# Mutating a minibinder against the methyltransferase RsmD

The target is the 16S rRNA (guanine(966)-N(2))-methyltransferase RsmD from Bacillota.

Target sequence: MRVISGDLKGRNIKGFTLEGTRPTMDRVKESMFSSIQTIIPDSIFLDLFAGSGSIGIEAISNGASKTYFVDNNKLAIQTIRENIETFNIKNKSEIIKMDYNDALKCFYNNNITFDVIFIDPPYAMHVINEILDKISNFKLLNNDGIVICEVDTNYLDEKVGDLSIYKSKKYGSSYLYFYKK

Starting binder: DLVDEIMEKFEGLSEEEAKELLKELKEEAEEKGEDITFAFLRYYDEDDDDTEVGYAVRNGNEITLIYRRKRR

In silico complex, binder last:
Amino acid sequence: MRVISGDLKGRNIKGFTLEGTRPTMDRVKESMFSSIQTIIPDSIFLDLFAGSGSIGIEAISNGASKTYFVDNNKLAIQTIRENIETFNIKNKSEIIKMDYNDALKCFYNNNITFDVIFIDPPYAMHVINEILDKISNFKLLNNDGIVICEVDTNYLDEKVGDLSIYKSKKYGSSYLYFYKK
Amino acid sequence: DLVDEIMEKFEGLSEEEAKELLKELKEEAEEKGEDITFAFLRYYDEDDDDTEVGYAVRNGNEITLIYRRKRR
């Protein structure tokens, strides 16, 4: 797995895949970051189901000032830690070992907000609408910010709270949905 | 490791006991000059009417939830 764009382009990301999870494909990652390249510089990025940290590291490579890597899995956290150390980006990285629900509540209670939020939950977790509702209610998204959902289904609500889909793309069996206020 | 050892100390504690243990751990960290910070999390879950209380530890750029209990 490689960084495909930005200052870290071409460097290797140590991979980690859990049973019941799917890594983001390179073509999906390329399309996503191409679509948001004007927003990423100096942004605060959230990788809510970080896994190996591939998406959050790509954000830093493209100029994000800080990425929050959330995962509840101990081995995923270890992989993220190793990758962050390899790339020498610890000062731009916050590693959050909590499940997604606790992390969202923590961000709310500590007044942490984001310019880009990426959501790619495990296959068995049908929680996207719940997460979007919390992002809206907790006001976790900055003005002009976006939420990106990677899912394997063609059904997400067009509007959740103050968030509305403005863009979607299909990649084989995967979909990207882009929400904004 | 260190965070795992801390988590074990919080297992089964009441909220009052957890608050006291948190206070002790904060004092020990300060006395030793350690870069470990303990935080109190209190939040309300609007979706299920519950109030939750939790504690987390920061060690460098990593934050781990070490205690959580619903208050009802």
């Amino acid at each position: 797995m490689r960084v495909i764009s930005g200052d870290l382009k071409g460097r290797n990301i140590k991979g980690f895949t859990l049973e019941g999870t799917r890594p983001t494909m390179d073509r999906v990652k390329e399309s996503m970051f191409s679509s948001i390249q004007t927003i990423i510089p100096d942004s605060i990025f959230l990788d809510l189901f970080a896994g190996s940290g591939s998406i959050g590291i790509e954000a830093i490579s493209n100029g994000a000032s800080k990425t929050y890597f959330v995962d509840n899995n101990k081995l995923a956290i270890q992989t993220i830690r190793e990758n962050i150390e390899t790339f020498n980006i610890k000062n731009k990285s916050e590693i959050i070992k909590m499940d997604y629900n606790d992390a969202l509540k923590c961000f709310y209670n500590n007044n942490i907000t984001f310019d880009v939020i990426f959501i790619d939950p495990p296959y068995a977790m049908h929680v996207i609408n719940e997460i979007l509702d919390k992002i809206s209610n907790f006001k976790l998204l900055n003005n002009d910010g976006i939420v990106i959902c990677e899912v394997d289904t063609n059904y997400l609500d067009e509007k959740v709270g103050d968030l509305s889909i403005y863009k979607s793309k299909k990649y084989g069996s995967s979909y990207l949905y882009f929400y904004k206020k | 490791d260190l965070v795992d050892e801390i988590m074990e100390k919080f297992e089964g504690l009441s909220e009052e006991e957890a608050k006291e243990l948190l206070k002790e751990l904060k004092e020990e960290a300060e006395e030793k000059g350690e870069d470990i910070t303990f935080a109190f999390l209190r939040y309300y879950d609007e979706d299920d009417d519950d109030t939750e209380v939790g504690y987390a530890v920061r060690n460098g750029n990593e934050i781990t939830l070490i205690y959580r209990r619903k208050r009802r």

All structures and outcomes described here are model predictions rather than experimental measurements.

## The strand pairing at target Ile95 to Lys97

The first mutant changes binder Tyr43 to Arg and Ile63 to Asn. Tyr43, on the binder's first strand, rests against target Lys105. Ile63, on the third, forms backbone hydrogen bonds with target Ile95 and Lys97 and lies against Ile96. The mutant scores far below the starting design and is dropped. It has no reliable placement on the target. A polar Asn may suit the nonpolar Ile96 poorly, but either mutation could be responsible.

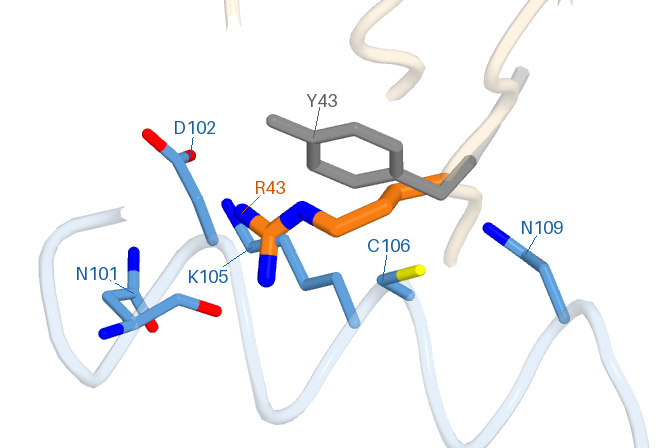
Tyr43 to Arg, overlaid on the earlier pose near target Lys105 and Asn109, with the old side chain gray, the new one orange and target residues blue. These views use one predicted model apiece and draw its polar contacts as dashes; the text counts only contacts that most of the models share.

Next come Arg58 to Asn, Ile63 to His and Leu65 to Thr. Arg58 forms a salt bridge with target Glu94, while Leu65 extends the backbone pairing of Ile63 at target Lys97 and touches Asp102. Together the mutations are predicted to weaken binding greatly. The docking becomes uncertain, plausibly because a charge pair and two hydrophobic side chains disappear at once.

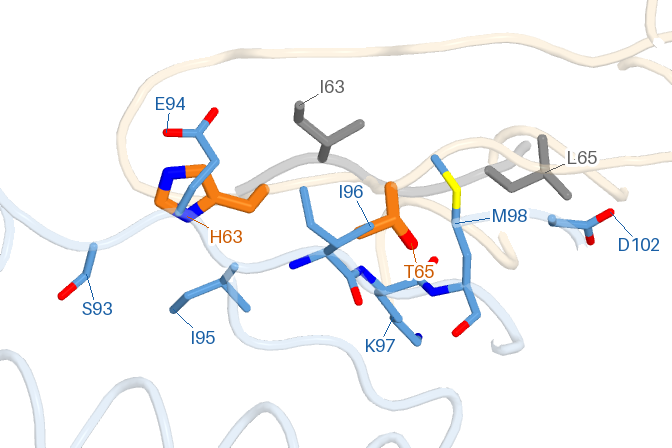
Ile63 to His and Leu65 to Thr, overlaid on the earlier pose along target Ser93 to Met98.

Glu62 to Gly removes a third-strand side chain that lies against target Arg81 and Ile95 and forms a salt bridge with the arginine. The modelled interaction gets much weaker, and no dependable complex emerges. Losing these contacts is a likely cause, and glycine's flexibility may also loosen the strand.

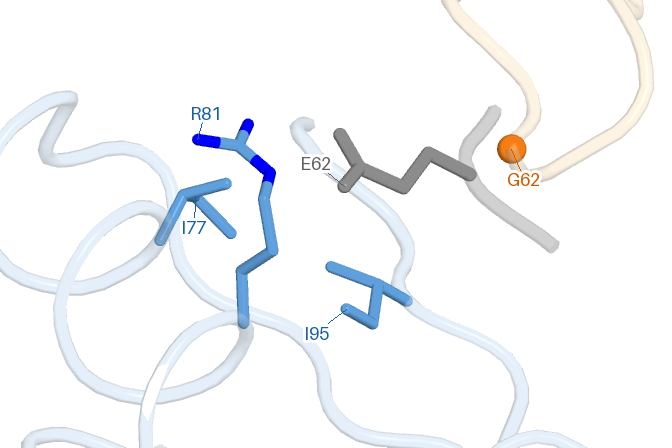
Glu62 to Gly, overlaid on the earlier pose near target Ile77, Arg81 and Ile95.

## The binder's first and third strands

Leu41 to Glu puts a charge on a first-strand residue that touches target Cys106. This mutant scores above the start and becomes the best design so far. Glu41 finds no lasting partner, but binder Phe40 now lies against target Cys106. The benefit may therefore be indirect, coming from how the strand sits.

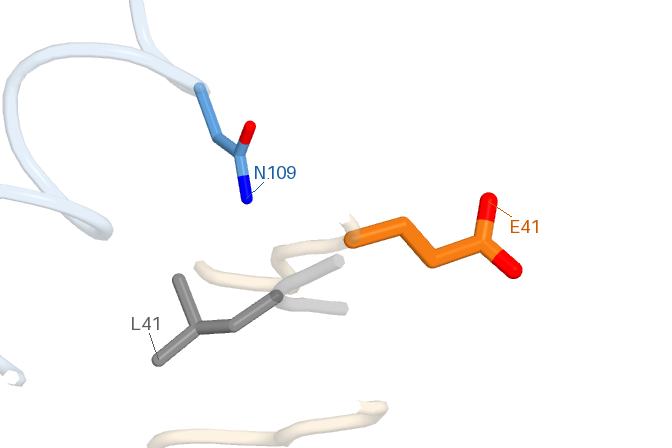
Leu41 to Glu near target Asn109, with the old binder overlaid on the new pose.

With Glu41 kept, the next mutant adds Ala39 to Asn, Asn61 to Gln and Glu62 to Trp. Ala39 only grazes target Asn110. Asn61, in a loop, touches target Lys90 and hydrogen bonds to the backbones of Ser93 and Ile95, while Glu62 pairs with target Arg81. The combination is expected to hurt badly. Its position on the target is unresolved, which fits a need for Glu62, although the other mutations may contribute.

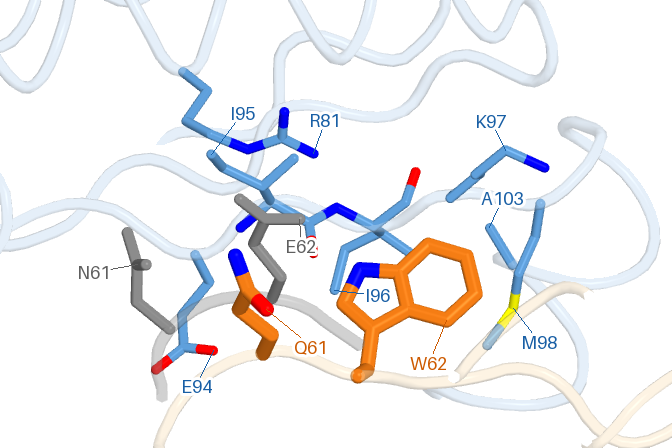
Glu62 to Trp and Asn61 to Gln, overlaid on the earlier pose near target Arg81, Glu94 and Ile95.

Another mutant reverts Glu41 to Leu and adds Ile63 to Leu and Arg68 to Asn. Glu41 has no stable contact, Ile63 rests on target Ile96, and Arg68 forms a salt bridge with target Asp102. The score is about level, so none is kept. In a shifted pose, Leu41 takes target Cys106 back from Phe40, Leu63 reaches target Met98 as well as Ile96, and Asn68 hydrogen bonds to target Asp102. Gains and losses may cancel.

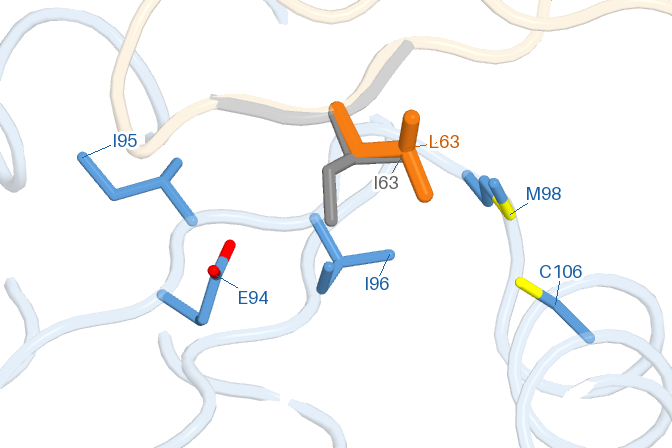
Ile63 to Leu among target Ile95, Ile96, Met98 and Cys106.

Glu62 to Ala trims the side chain that meets target Arg81 and Ile95 down to a methyl group. By the score, it is far inferior to the best design so far, and it cannot be docked with confidence. Since alanine lacks glycine's unusual flexibility, the missing glutamate contacts look like the common cause.

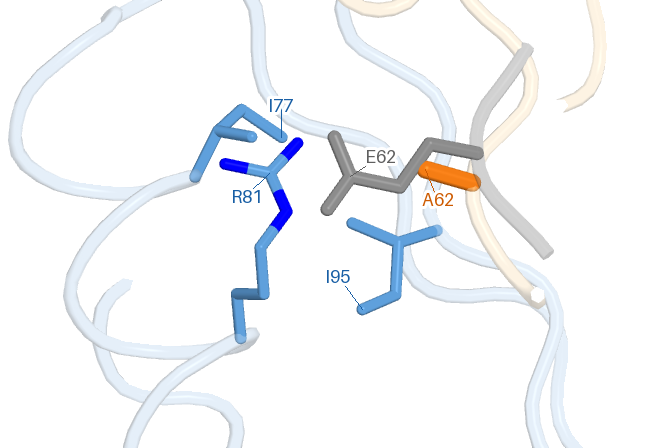
Glu62 to Ala beside target Ile77, Arg81 and Ile95.

Glu41 to Asp shortens an acidic side chain that has no regular partner. Predicted binding is essentially unchanged, and Glu41 stays. Asp41 makes no lasting contact either, which suggests that reach matters little here in this pose.

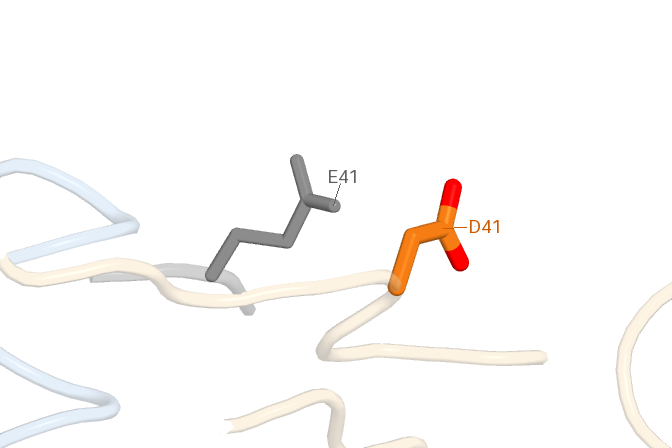
Glu41 to Asp, with the old binder overlaid on the new pose and no target residue near enough to draw.

Phe40 to Ala is then paired with Ile63 to Leu. Phe40 lies against target Cys106 and Asn109, and Ile63 against target Ile96. The modelled interaction gets far weaker, with no trustworthy pose to inspect. Leu63 appears in an earlier mutant without such harm, so suspicion falls on losing the ring that holds the first strand against the target helix.

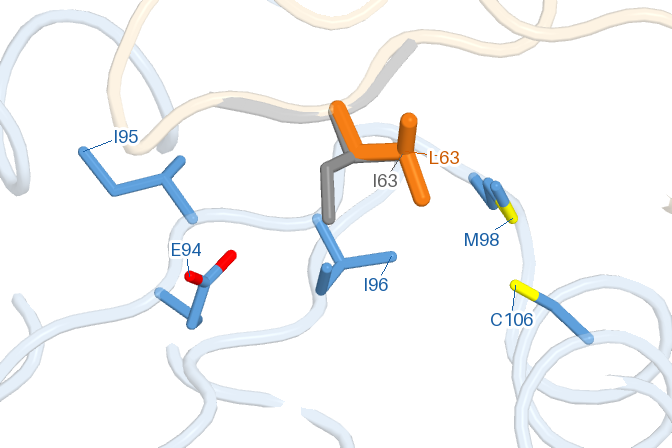
Ile63 to Leu near target Ile95, Ile96 and Met98.

## Around target Lys97, Met98 and the Lys105 helix

The next mutant combines Tyr43 to Phe, Gly54 to Met and Ile63 to Leu. In the best design so far, neither Tyr43 nor the second-strand Gly54 holds a steady contact, and Ile63 still meets target Ile96. The set is predicted to strengthen binding, and all three mutations are carried forward.

The pose shifts, placing Phe43 against target Lys105, Tyr108, Asn109 and Phe138. Met54 touches target Asp102, and Leu63 adds target Met98 while keeping its backbone bonds. Binder Glu41 now hydrogen bonds to target Asn110, and binder Phe40 leaves Cys106. Broader nonpolar packing probably helps, and a ring without a hydroxyl is easier to bury, but no single mutation can be credited.

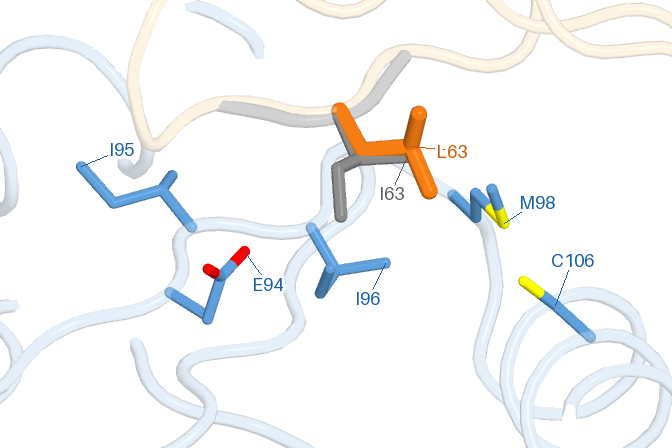
Ile63 to Leu with target Glu94, Ile95, Ile96, Met98 and Cys106.

Met7 to Glu comes with Asp49 to Gly. Met7, on the binder's first helix, just brushes target Lys97, while Asp49 on the second strand has no consistent partner. The mutant is superior by the score and becomes the best design so far. Glu7 forms a salt bridge with target Lys97, and Gly49 gains no contact. The new charge pair is the likelier explanation, though it is not tested alone.

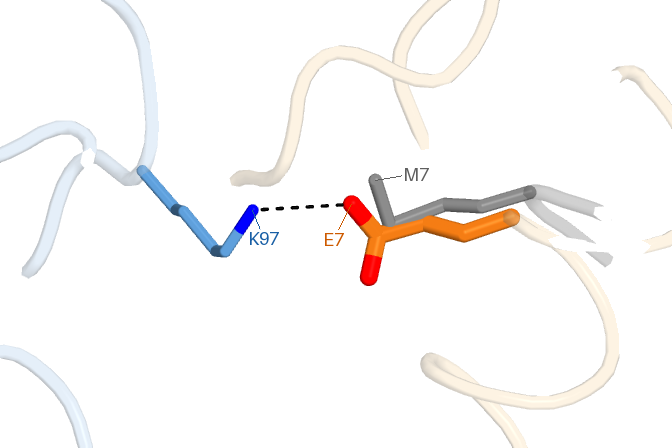
Met7 to Glu beside target Lys97.

On that background come Phe40 to Ala, Ala56 to Met and Ile66 to Leu. Neither Phe40 nor Ile66 now engages the target steadily, and Ala56, on the second strand, scarcely reaches target Met98. The modelled interaction gets stronger, so all three are kept.

Met56 settles against target Met98, binder Asp4 gains packing against target Lys74, and Ala40 and Leu66 remain unengaged. The longer methionine may fill a gap, although its effect is not isolated. Ala40, earlier part of a large predicted loss, is probably tolerated now because the ring has already left target Cys106.

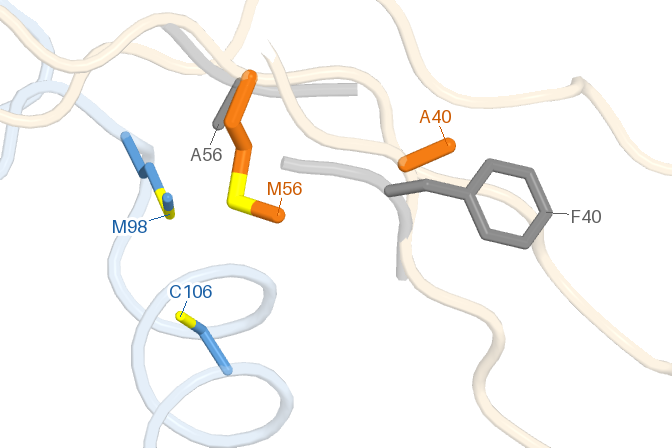
Ala56 to Met and Phe40 to Ala near target Met98 and Cys106.

## The polar rim and the packing beside it

Lys9 to Arg and Gly60 to Asp alter a helix residue and a loop residue, neither in regular contact with the target. The mutant scores about the same as the best design so far and is set aside. Asp60 does form a salt bridge with target Lys90, while Arg9 finds no partner. An exposed charge pair may barely repay the cost of displacing water.

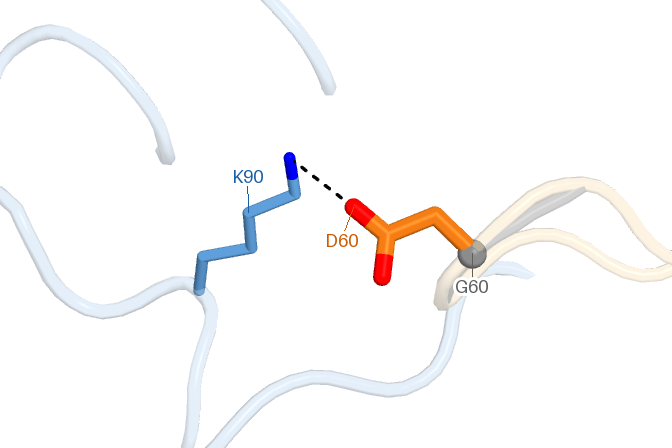
Gly60 to Asp beside target Lys90.

Phe43 to Thr and Arg58 to Asn replace the ring lying on target Lys105, Tyr108 and Phe138 and the arginine paired with target Glu94. These mutations are expected to hurt. Thr43 hydrogen bonds to target Asn109, but the ring's packing is gone, Asn58 has no partner, and binder Arg42 loses its backbone hydrogen bond to Asn109. The new polar contact apparently cannot cover those losses.

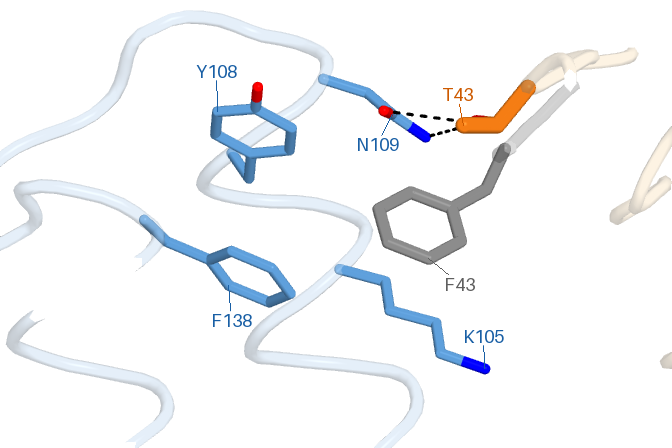
Phe43 to Thr among target Lys105, Tyr108, Asn109 and Phe138.

The following mutant carries Met56 to Phe, Glu62 to Ala and Leu63 to Ile. On the target, Met56 touches Met98, Glu62 meets Arg81 and Ile95, and Leu63 covers Ile96 and Met98. It scores below the best design so far.

Phe56 reaches target Met98 and Cys106, but Ala62 retains only target Ile95, and Ile63 keeps only its backbone bonds. The lost salt bridge and packing probably outweigh anything the ring adds. Unlike the earlier Ala62 mutant, this one keeps a defined pose, perhaps supported by the contacts acquired since.

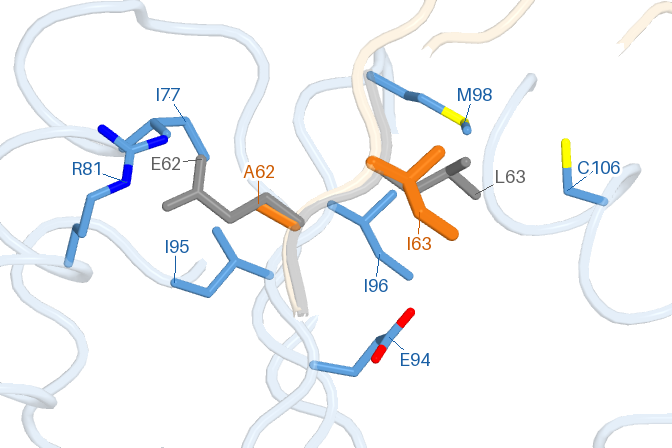
Leu63 to Ile and Glu62 to Ala near target Arg81, Ile95, Ile96 and Met98.

Glu7 to Lys, Glu41 to Asn and Met54 to Gln are tried together. Glu7 pairs with target Lys97, Glu41 bonds to target Asn110, and Met54 skims target Asp102, Lys105, Cys106 and Asn109. The set is predicted to weaken binding.

Lys7 has no stable contact, and binder Asp4 picks up target Lys97. Asn41 bonds to target Asn109, which loses its bond to binder Arg42, and Gln54 bonds to the backbone of target Asp102. Placing a positive charge near Lys97 is a plausible cost, but the rearranged hydrogen bonds could matter too.

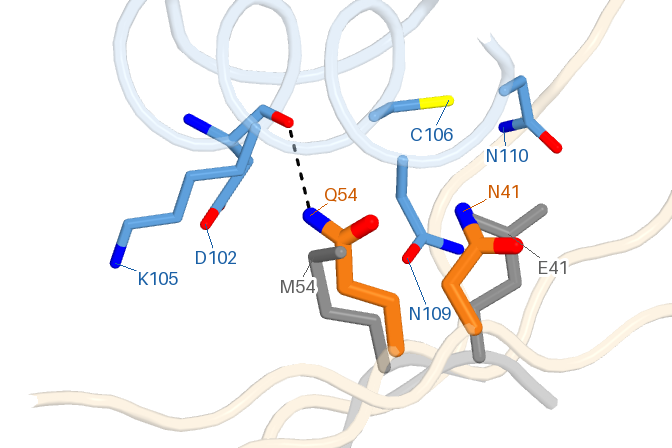
Met54 to Gln and Glu41 to Asn near target Asp102, Asn109 and Asn110.

Next are Met56 to Val, Asn61 to Gln and Glu62 to Ile. Met56 rests on target Met98, Asn61 engages target Lys90, Ser93 and Ile95, and Glu62 bridges to target Arg81. The mutant is far inferior by the score. With no convincing pose, its contacts cannot explain why, but the result fits the other replacements of Glu62, perhaps compounded by its companion mutations.

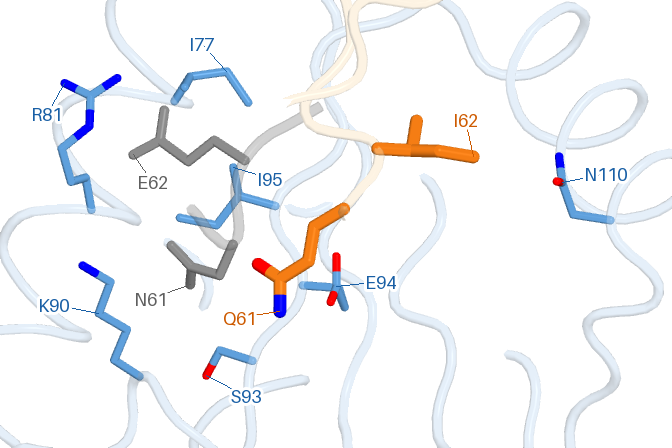
Glu62 to Ile and Asn61 to Gln, overlaid on the earlier pose near target Arg81, Lys90, Ser93 and Ile95.

Glu46 to Thr changes a loop residue with no lasting contact, and Arg68 to Asn replaces the arginine that lies against target Asp102 in a salt bridge. The modelled interaction stays about as strong, and neither is kept. Thr46 remains unengaged, Asn68 hydrogen bonds to target Asp102, and binder Asp1 gains a salt bridge with target Arg81. These contacts may make up for the lost charge pair.

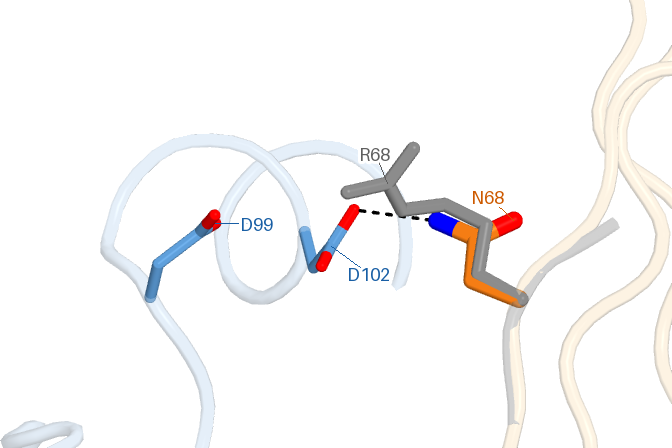
Arg68 to Asn near target Asp99 and Asp102.

## The interface as a whole

The best design overall scores far above the start and has a confidently predicted interface. It carries Met7 to Glu, Phe40 to Ala, Leu41 to Glu, Tyr43 to Phe, Asp49 to Gly, Gly54 to Met, Ala56 to Met, Ile63 to Leu and Ile66 to Leu.

Final binder: DLVDEIEEKFEGLSEEEAKELLKELKEEAEEKGEDITFAAERFYDEDDGDTEVMYMVRNGNELTLLYRRKRR

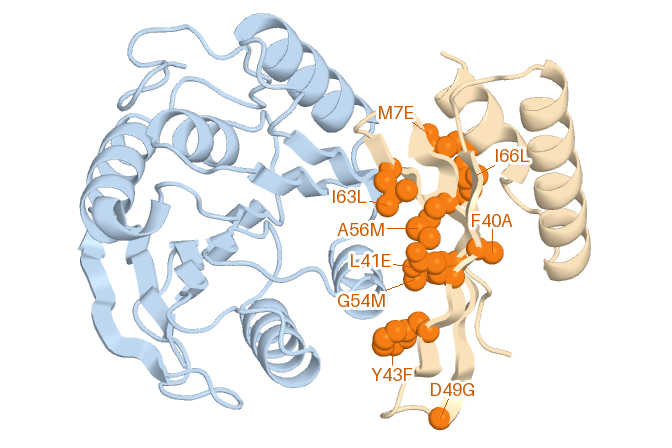
The final complex, with the target pale blue, the binder pale orange and side chains that differ from the start as orange spheres.

The predictions favor a binder whose Asn61, Leu63 and Leu65 pair backbone to backbone with target Ile95 and Lys97. Nonpolar side chains accompany that pairing: binder Met56, Leu63 and Leu65 gather around target Met98, while binder Phe43 meets target Lys105, Tyr108 and Phe138.

Complementary charges are favored around this core. The clearest case is binder Glu62 opposite target Arg81, since every mutant lacking it scores lower. Binder Glu7 opposite target Lys97 and binder Arg58 opposite target Glu94 are supported only by combined mutations. An acidic residue suits binder position 41, and position 68 appears to accept Arg or Asn.

The predictions argue against replacing Glu62 and, less directly, against polar residues at binder positions 63 and 65, a small or charged residue at 43, Gln at 61 and a positive charge at 7. They also discourage trimming a ring such as Phe40 while it still rests on the target.